Target: fatty acid binding protein 10b, liver basic, from lampreys (Petromyzontidae).

Target sequence: MAFNGKWKLISTDNYDEFMKICKFPDDVIAKGRDAVTETTIEQTGDKFVVKAVTNGKEVVNSFTLGQETSLTGTLGTSAKCIAVLEGGKLIYKVDKLTHTQEVKGDELIENVTAGNVTMIRKHKRVA

Starting binder sequence: SLSKLLVLKSALPYFEIIDWILNDLSDEKVKKSLKRYMRERIKEYKKEFPDDEEVKEIIRAFRRFLN

Modelled complex:
Amino acid sequence: MAFNGKWKLISTDNYDEFMKICKFPDDVIAKGRDAVTETTIEQTGDKFVVKAVTNGKEVVNSFTLGQETSLTGTLGTSAKCIAVLEGGKLIYKVDKLTHTQEVKGDELIENVTAGNVTMIRKHKRVA
Amino acid sequence: SLSKLLVLKSALPYFEIIDWILNDLSDEKVKKSLKRYMRERIKEYKKEFPDDEEVKEIIRAFRRFLN
């Protein structure tokens, strides 16, 4: 399963533009850039368990492809989504929002879109 | 609308960073900037989305960080 492994965030394109469209002040944007994120993905058939650790804050979400589920953050807020695989690309659909993940070699490439700005997060396989 | 989508997108992927900055980081200037940001967003969200339950949940989360 191509997504399986431990992934470390190594770069984030359009991070400043994305954070600015969300109206974050520059010093918060700069500190957010220092965040260290590791993500463990375990896929078994259509089931995914995704554990993300950001500076010691852990979030675990489980879902099954094609089935609506609630993805939860650290603050107890959640969003209902359906995730599908299309051409090796994992697509999270929440109404009109699109958030995608795709494995290319030893990189996990993640696109997060807000308005006309797409932030591209690249992760390197570390296990 | 797009503005509501931006509120939801900004909240979901970055609450872990907000939690880290407010609770674990020792930089008081950055904390002050983030708290100001949250107060400004609460004012805007209440004005633009007064009856939206998802946005109200975000406002409640921000208020807990500010207290």
């Amino acid at each position: 399963m191509a997504f399986n492994g431990k992934w470390k965030l190594i770069s984030t394109d359009n991070y400043d533009e994305f954070m600015k469209i969300c109206k974050f002040p520059d010093d918060v944007i700069a500190k957010g850039r220092d965040a260290v994120t590791e993500t463990t993905i375990e896929q078994t058939g259509d089931k995914f368990v995704v554990k993300a650790v950001t500076n010691g804050k852990e979030v675990v979400n489980s879902f099954t492809l094609g089935q609506e589920t609630s993805l939860t953050g650290t603050l107890g807020t959640s969003a209902k989504c359906i995730a599908v695989l299309e051409g090796g690309k994992l697509i999270y659909k929440v109404d009109k929002l699109t958030h995608t993940q795709e494995v290319k070699g030893d990189e996990l490439i993640e696109n997060v879109t807000a308005g006309n700005v797409t932030m591209i997060r690249k992760h390197k396989r570390v296990a | 609308s797009l503005s509501k989508l931006l509120v939801l997108k900004s909240a979901l992927p970055y609450f872990e960073i907000i939690d880290w900055i407010l609770n674990d980081l020792s930089d008081e200037k950055v904390k002050k900037s983030l708290k100001r940001y949250m107060r400004e967003r609460i004012k805007e969200y209440k004005k633009e989305f007064p009856d939206d339950e998802e946005v109200k949940e975000i406002i409640r989360a921000f208020r807990r960080f500010l207290n």

All structures and binding effects described here are computed, and none has been measured.

## Design 1

What happens when the starting binder receives F15L, I18L and Y37A?

Result: The predicted effect is strongly negative. Y37, in binder helix 3, lies against target K23, F24 and P25 and hydrogen-bonds to the backbone of C22; alanine reaches only P25. L18 loses target F24, and L15 trades target L75 and T77 for a backbone hydrogen bond to T74. Lost nonpolar packing is a likely cause, though the changes cannot be separated. The starting binder remains the working design.

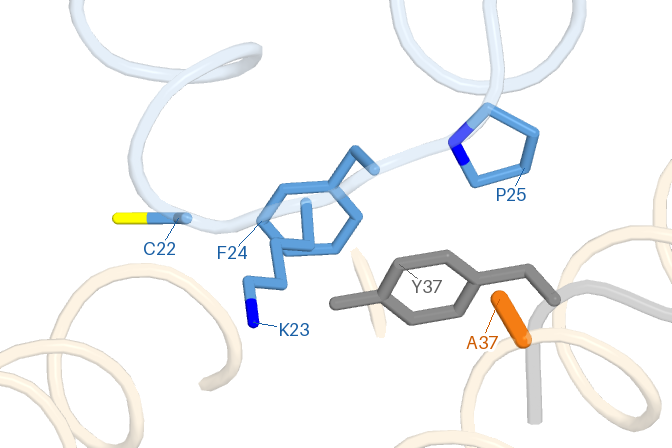
Y37A beside target C22, K23, F24 and P25, with the old side chain gray, the new one orange and target residues blue. Here and below, any dashes link polar atoms that lie close in one sampled model; the description keeps to bonds found in a majority of the models.

## Design 2

How does the binder fare with D24V and Y37E?

Result: It falls far behind in the prediction, with no reliable bound arrangement. Valine cannot keep the salt bridge from binder D24 to target K57, and glutamate puts a charge where a ring covered target F24 and P25. Either could be responsible, and neither is kept.

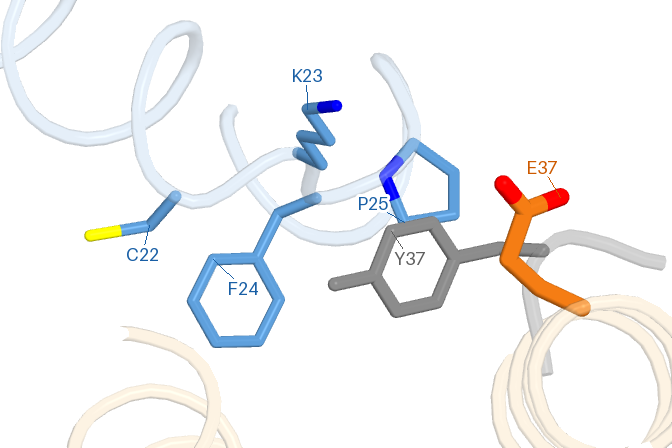
Y37E with target C22, K23, F24 and P25.

## Design 3

What does L2I, at the start of helix 1, do?

Result: The predicted effect is neutral. Leucine rests on target G115, while isoleucine only grazes target K96. This peripheral contact seems to matter little, and L2 stays.

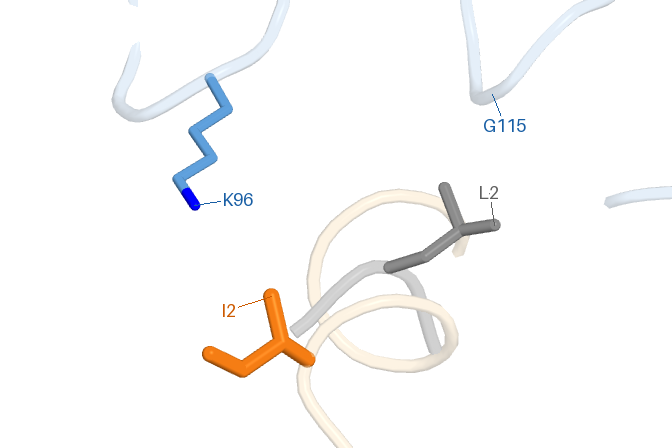
L2I with target K96 and G115.

## Design 4

What follows from S10Y, I21V and E44A?

Result: The modelled interface deteriorates. Y10 reaches target V94 and L97 in place of C22, but the shorter V21 loses a light touch on target V28 and K31, and A44 gives up the salt bridge to target K23. The losses may outweigh the new aromatic packing. All three are dropped.

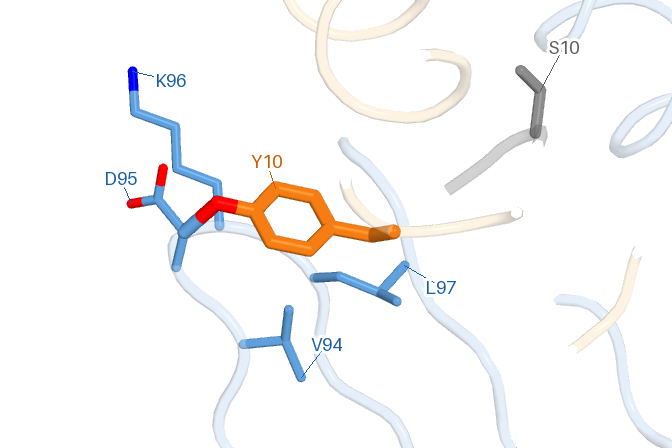
S10Y near target V94, D95, K96 and L97, with the old binder laid onto the new pose.

## Design 5

What is the effect of W20F in helix 2?

Result: The design comes out level in the prediction. Tryptophan contacts target N55, and phenylalanine adds K31 and A35, while binder L25 loses its contact with target K31. Either ring appears to fit, and the change is not adopted.

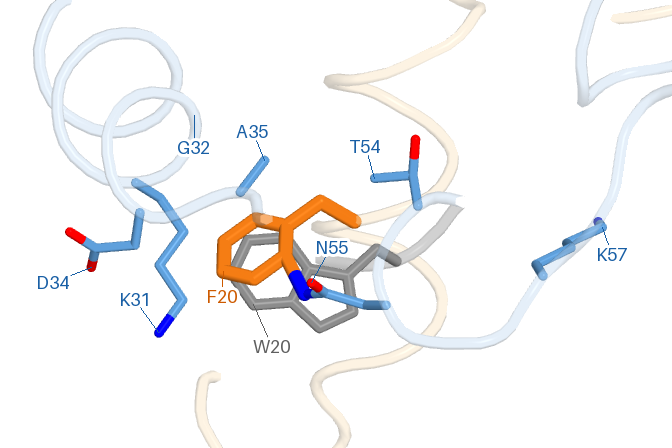
W20F among target K31, G32, D34, A35, N55 and K57.

## Design 6

How do L25A and V30S affect the binder?

Result: The predicted effect is negative. L25, in the loop after helix 2, leans on target K31, and V30 in helix 3 covers target D27, V28 and K31. Alanine loses its contact and serine barely reaches D27. This target helix probably favors nonpolar cover, including along the lysine's carbon chain. Neither change is kept.

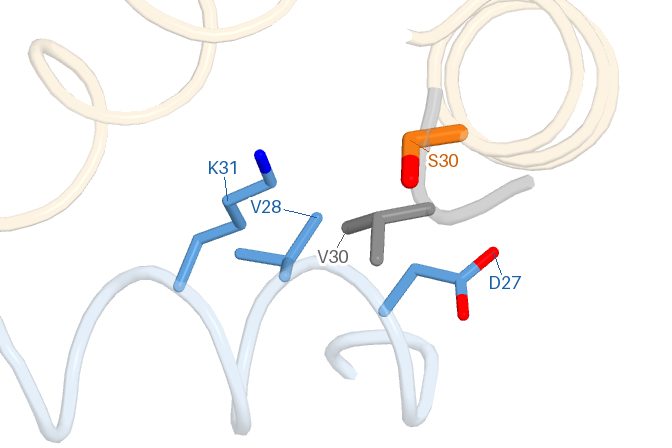
V30S with target D27, V28 and K31.

## Design 7

What comes of pairing K9R with Y37W?

Result: The modelled interface improves. W37 keeps tyrosine's packing on target K23, F24 and P25, and hydrogen-bonds to the backbone of K23 as well as C22. Binder L34 also gains target F24, whereas R9 has less contact with target L97 than lysine had. The broad indole ring is the likelier contributor, but it is not tested alone. Both changes enter the working design.

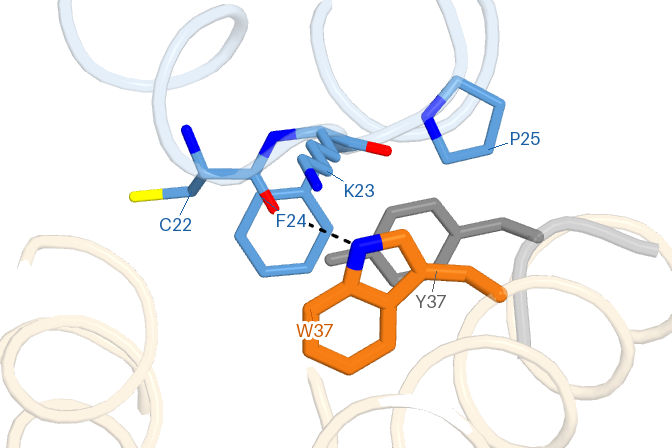
Y37W against target C22, K23, F24 and P25.

## Design 8

Where do L34A and E57Q leave the design?

Result: The modelled interface is about as good as before. In helix 3, A34 gives up leucine's packing on target F24 and most of that on V28. In helix 4, Q57 gains a hydrogen bond to target S78. The effects may cancel, or both may be small. Neither is carried forward.

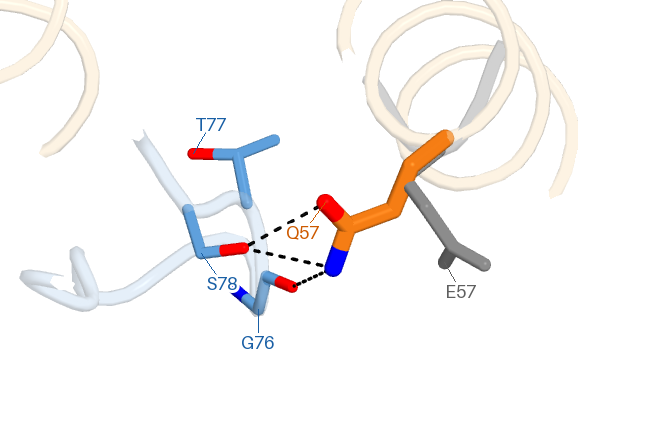
E57Q near target G76, T77 and S78.

## Design 9

What happens with L6E in helix 1?

Result: The predicted effect is negligible. L6 has no stable target contact in the working design. Glutamate lies against target K96, but despite the opposite charges no salt bridge appears. L6 stays.

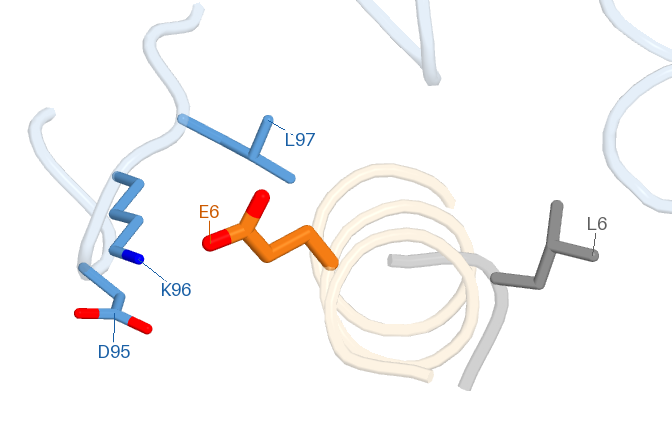
L6E near target D95, K96 and L97, with the old binder laid onto the new pose.

## Design 10

What do S10K, L12A and Y14F do together?

Result: The design holds even in the prediction. The binder shifts: K10 meets target G73, and F14, where tyrosine only brushed target R121, settles against M19, C22 and F24. Position 12 makes no lasting contact either way. Loss of the salt bridge between binder D24 and target K57 may offset the gains. The working design is unchanged.

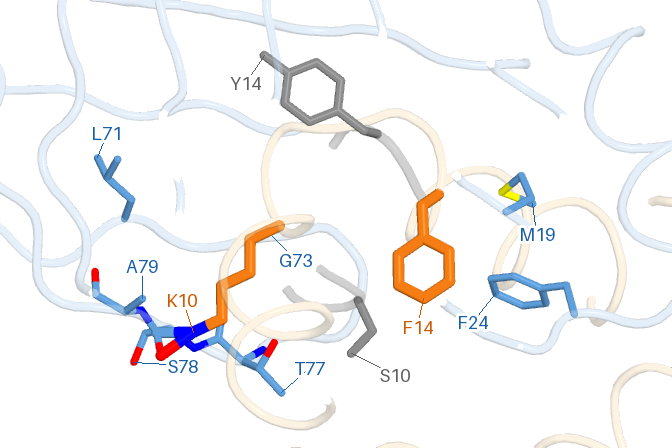
S10K and Y14F near target M19, F24 and G73, with the old binder laid onto the new pose.

## Design 11

How does L12F fare alongside W20F?

Result: The predicted effect is neutral. F12 finds target H99 and V112, and F20 adds target D34 and A35 to tryptophan's K31 and N55. Meanwhile binder D24 and L25 lose target K57 and K31, respectively, so contact seems mainly to be redistributed. Neither change is adopted.

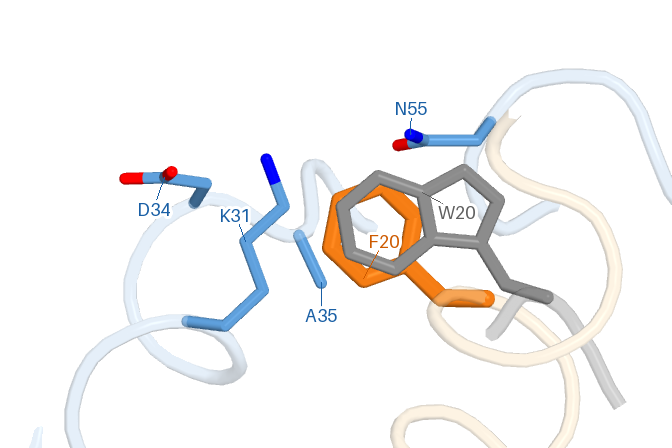
W20F with target K31, D34, A35 and N55.

## Design 12

What is the outcome of R9K, S10G and W37R?

Result: The modelled interface deteriorates sharply, and the binder cannot be placed with confidence. R9K merely restores the starting residue. Glycine may loosen helix 1, while R37 replaces the ring on target F24 and P25 with a positive charge near target K23. A need for an aromatic residue at 37 fits every variant tried, though each came with other changes. All three are discarded.

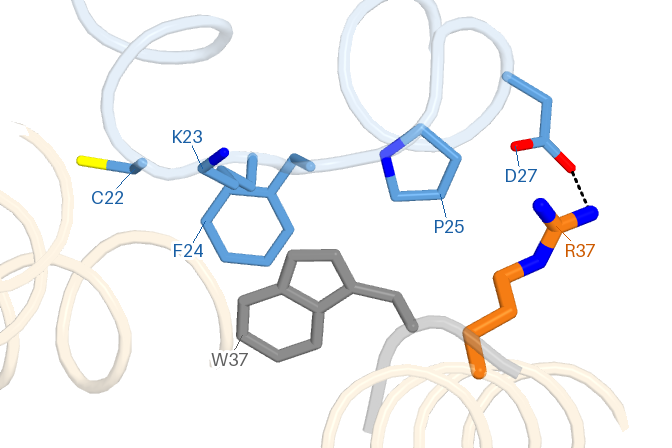
W37R with target C22, K23, F24, P25 and D27.

## Design 13

What does L25V do on its own?

Result: It comes out ahead in the prediction. Valine keeps leucine's contact with target K31, which alanine lost in design 6, and binder W20 gains target D34. A compact branched side chain may seat this loop better, but the contacts explain little of the gain. V25 joins the working design.

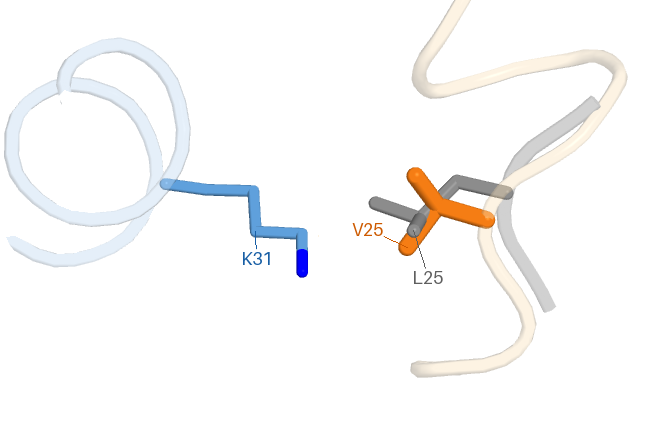
L25V beside target K31.

## Design 14

How does the binder respond to I21Q in helix 2?

Result: The predicted effect is negative. Isoleucine rests on target K31, whereas glutamine finds no stable partner. The binder shifts, its Y14 leaves target Y15, F18 and M19, and its E16 approaches the like-charged target E110. The nonpolar side chain probably helps hold helix 2 in place, and I21 stays.

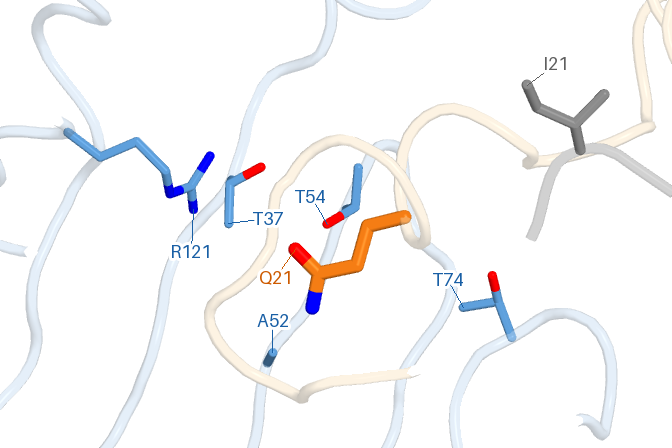
I21Q with target T37, A52, T54, T74 and R121, the old binder laid onto the new pose.

## Design 15

What follows from A11N and L12F in helix 1?

Result: The modelled interface neither improves nor deteriorates appreciably. N11 brushes target L71 where alanine had no partner, and F12 exchanges a faint contact with target A79 for packing on V112. These additions seem too modest to matter and are left out.

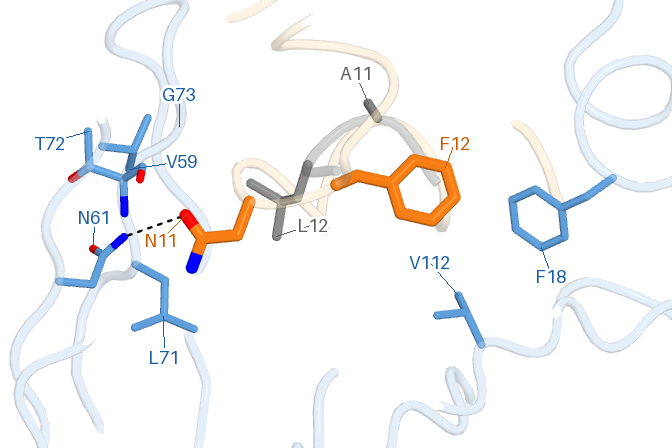
L12F and A11N near target F18, L71, G73 and V112.

## Design 16

What happens when K4A, E16D and W20F are combined?

Result: The predicted effect is positive. In helix 2, E16 lies against target T54, V59 and T74; the shorter D16 hydrogen-bonds to T37 and T54, whose hydroxyls suit a carboxylate. F20 keeps target D34 and N55 and swaps K31 for A35. A4 lightly touches target I21 and K23, where lysine made no contact.

The binder also shifts, bringing its V7 onto target I21 and A114 and its Y14 away from target Y15, F18 and M19. Since W20F alone was neutral earlier, D16 is a plausible contributor, but its share is unknown. All three enter the working design.

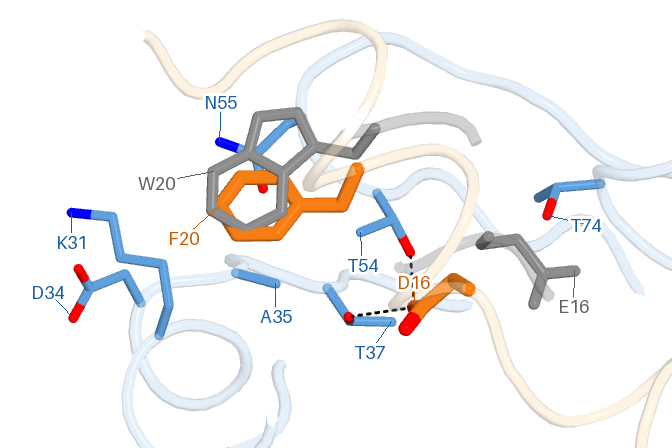
W20F and E16D with target K31, D34, A35, T37, T54 and N55.

## Design 17

What is the effect of K32S in helix 3?

Result: The prediction is essentially unchanged. Neither side chain holds a contact with the target, which probably explains the tolerance. K32 stays.

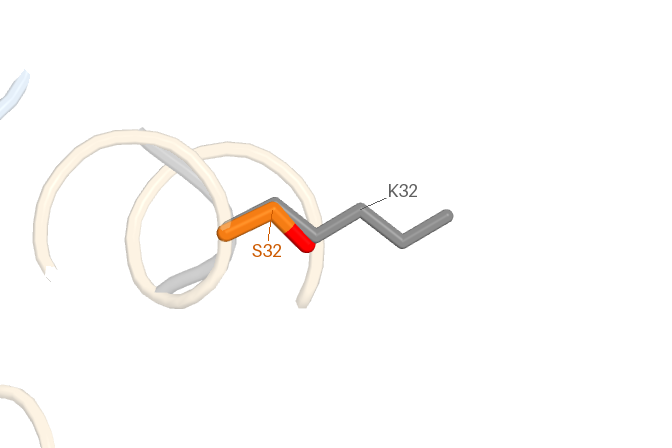
K32S, with no target residue close enough to be drawn.

## Design 18

How do L2I and L12F fare together?

Result: The design comes out behind in the prediction. Position 2 is out of contact either way. L12 now sits on target L75 and T77, and phenylalanine only skims G73 and T77. L12F was tolerated in designs 11 and 15, when leucine had little contact to lose, so the shifted binding arrangement may have made this position more selective. Neither change is kept.

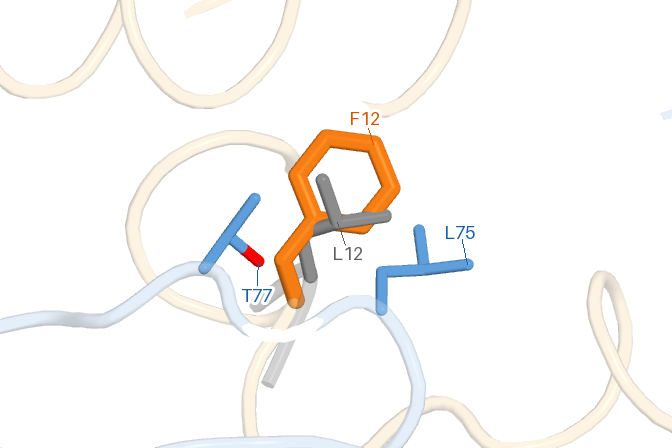
L12F with target L75 and T77.

## Design 19

What comes of P13V and F15L?

Result: The modelled interface deteriorates. F15, in the loop after helix 1, now nestles among target F18, M19, C22 and F24, and leucine retains only a light touch on M19. V13 loses proline's packing on target S78 and A79, and binder L12 slips off target T77. Underfilling the hydrophobic pocket is a plausible cause, as is losing proline's rigidity. Both changes are dropped.

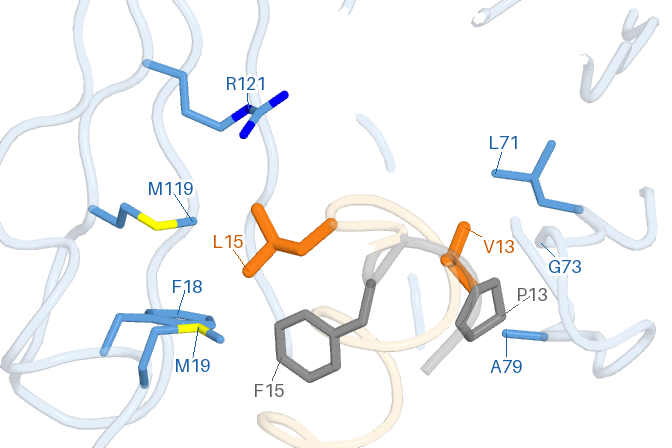
F15L and P13V near target F18, M19, L71, G73 and A79.

## What the target favors

The best binder overall is design 16, which carries K4A, K9R, E16D, W20F, L25V and Y37W. It comes out far ahead of the start in the prediction, with a confidently modelled interface.

Final sequence: SLSALLVLRSALPYFDIIDFILNDVSDEKVKKSLKRWMRERIKEYKKEFPDDEEVKEIIRAFRRFLN

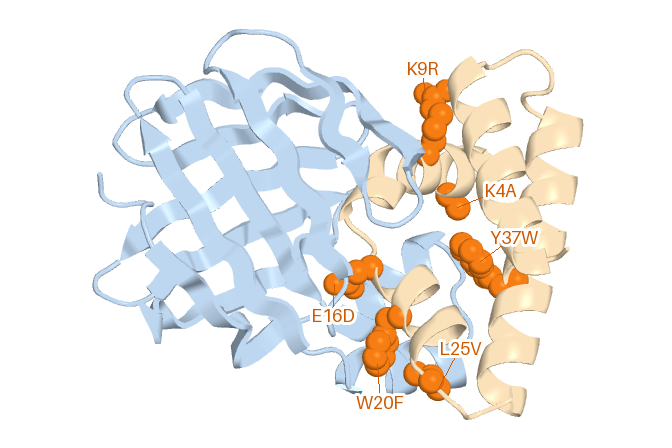
The final complex, with the target pale blue, the binder pale orange and side chains that differ from the start as orange spheres.

The predictions favor a large aromatic residue at binder position 37, covering target K23, F24 and P25 and donating a hydrogen bond to the nearby backbone. They also favor F15 in the pocket of target F18, M19, C22 and F24, and branched nonpolar side chains at 21, 25 and 30 along target V28 and K31. In the final arrangement, L12 and P13 suit the target stretch from L75 to A79, and either tested ring seems acceptable at 20.

Polar contacts complete the modelled interface: binder D16 with target T37 and T54, R9 with target D95, and E44 with target K23. Binder positions 2 and 32 appear tolerant.

The predictions argue against small or charged residues at 37, polar ones at 21 or 30, and leucine at 15. Of these lessons, only the preferences for valine over leucine at 25 and isoleucine over glutamine at 21 rest on single changes; the others are inferred from combinations.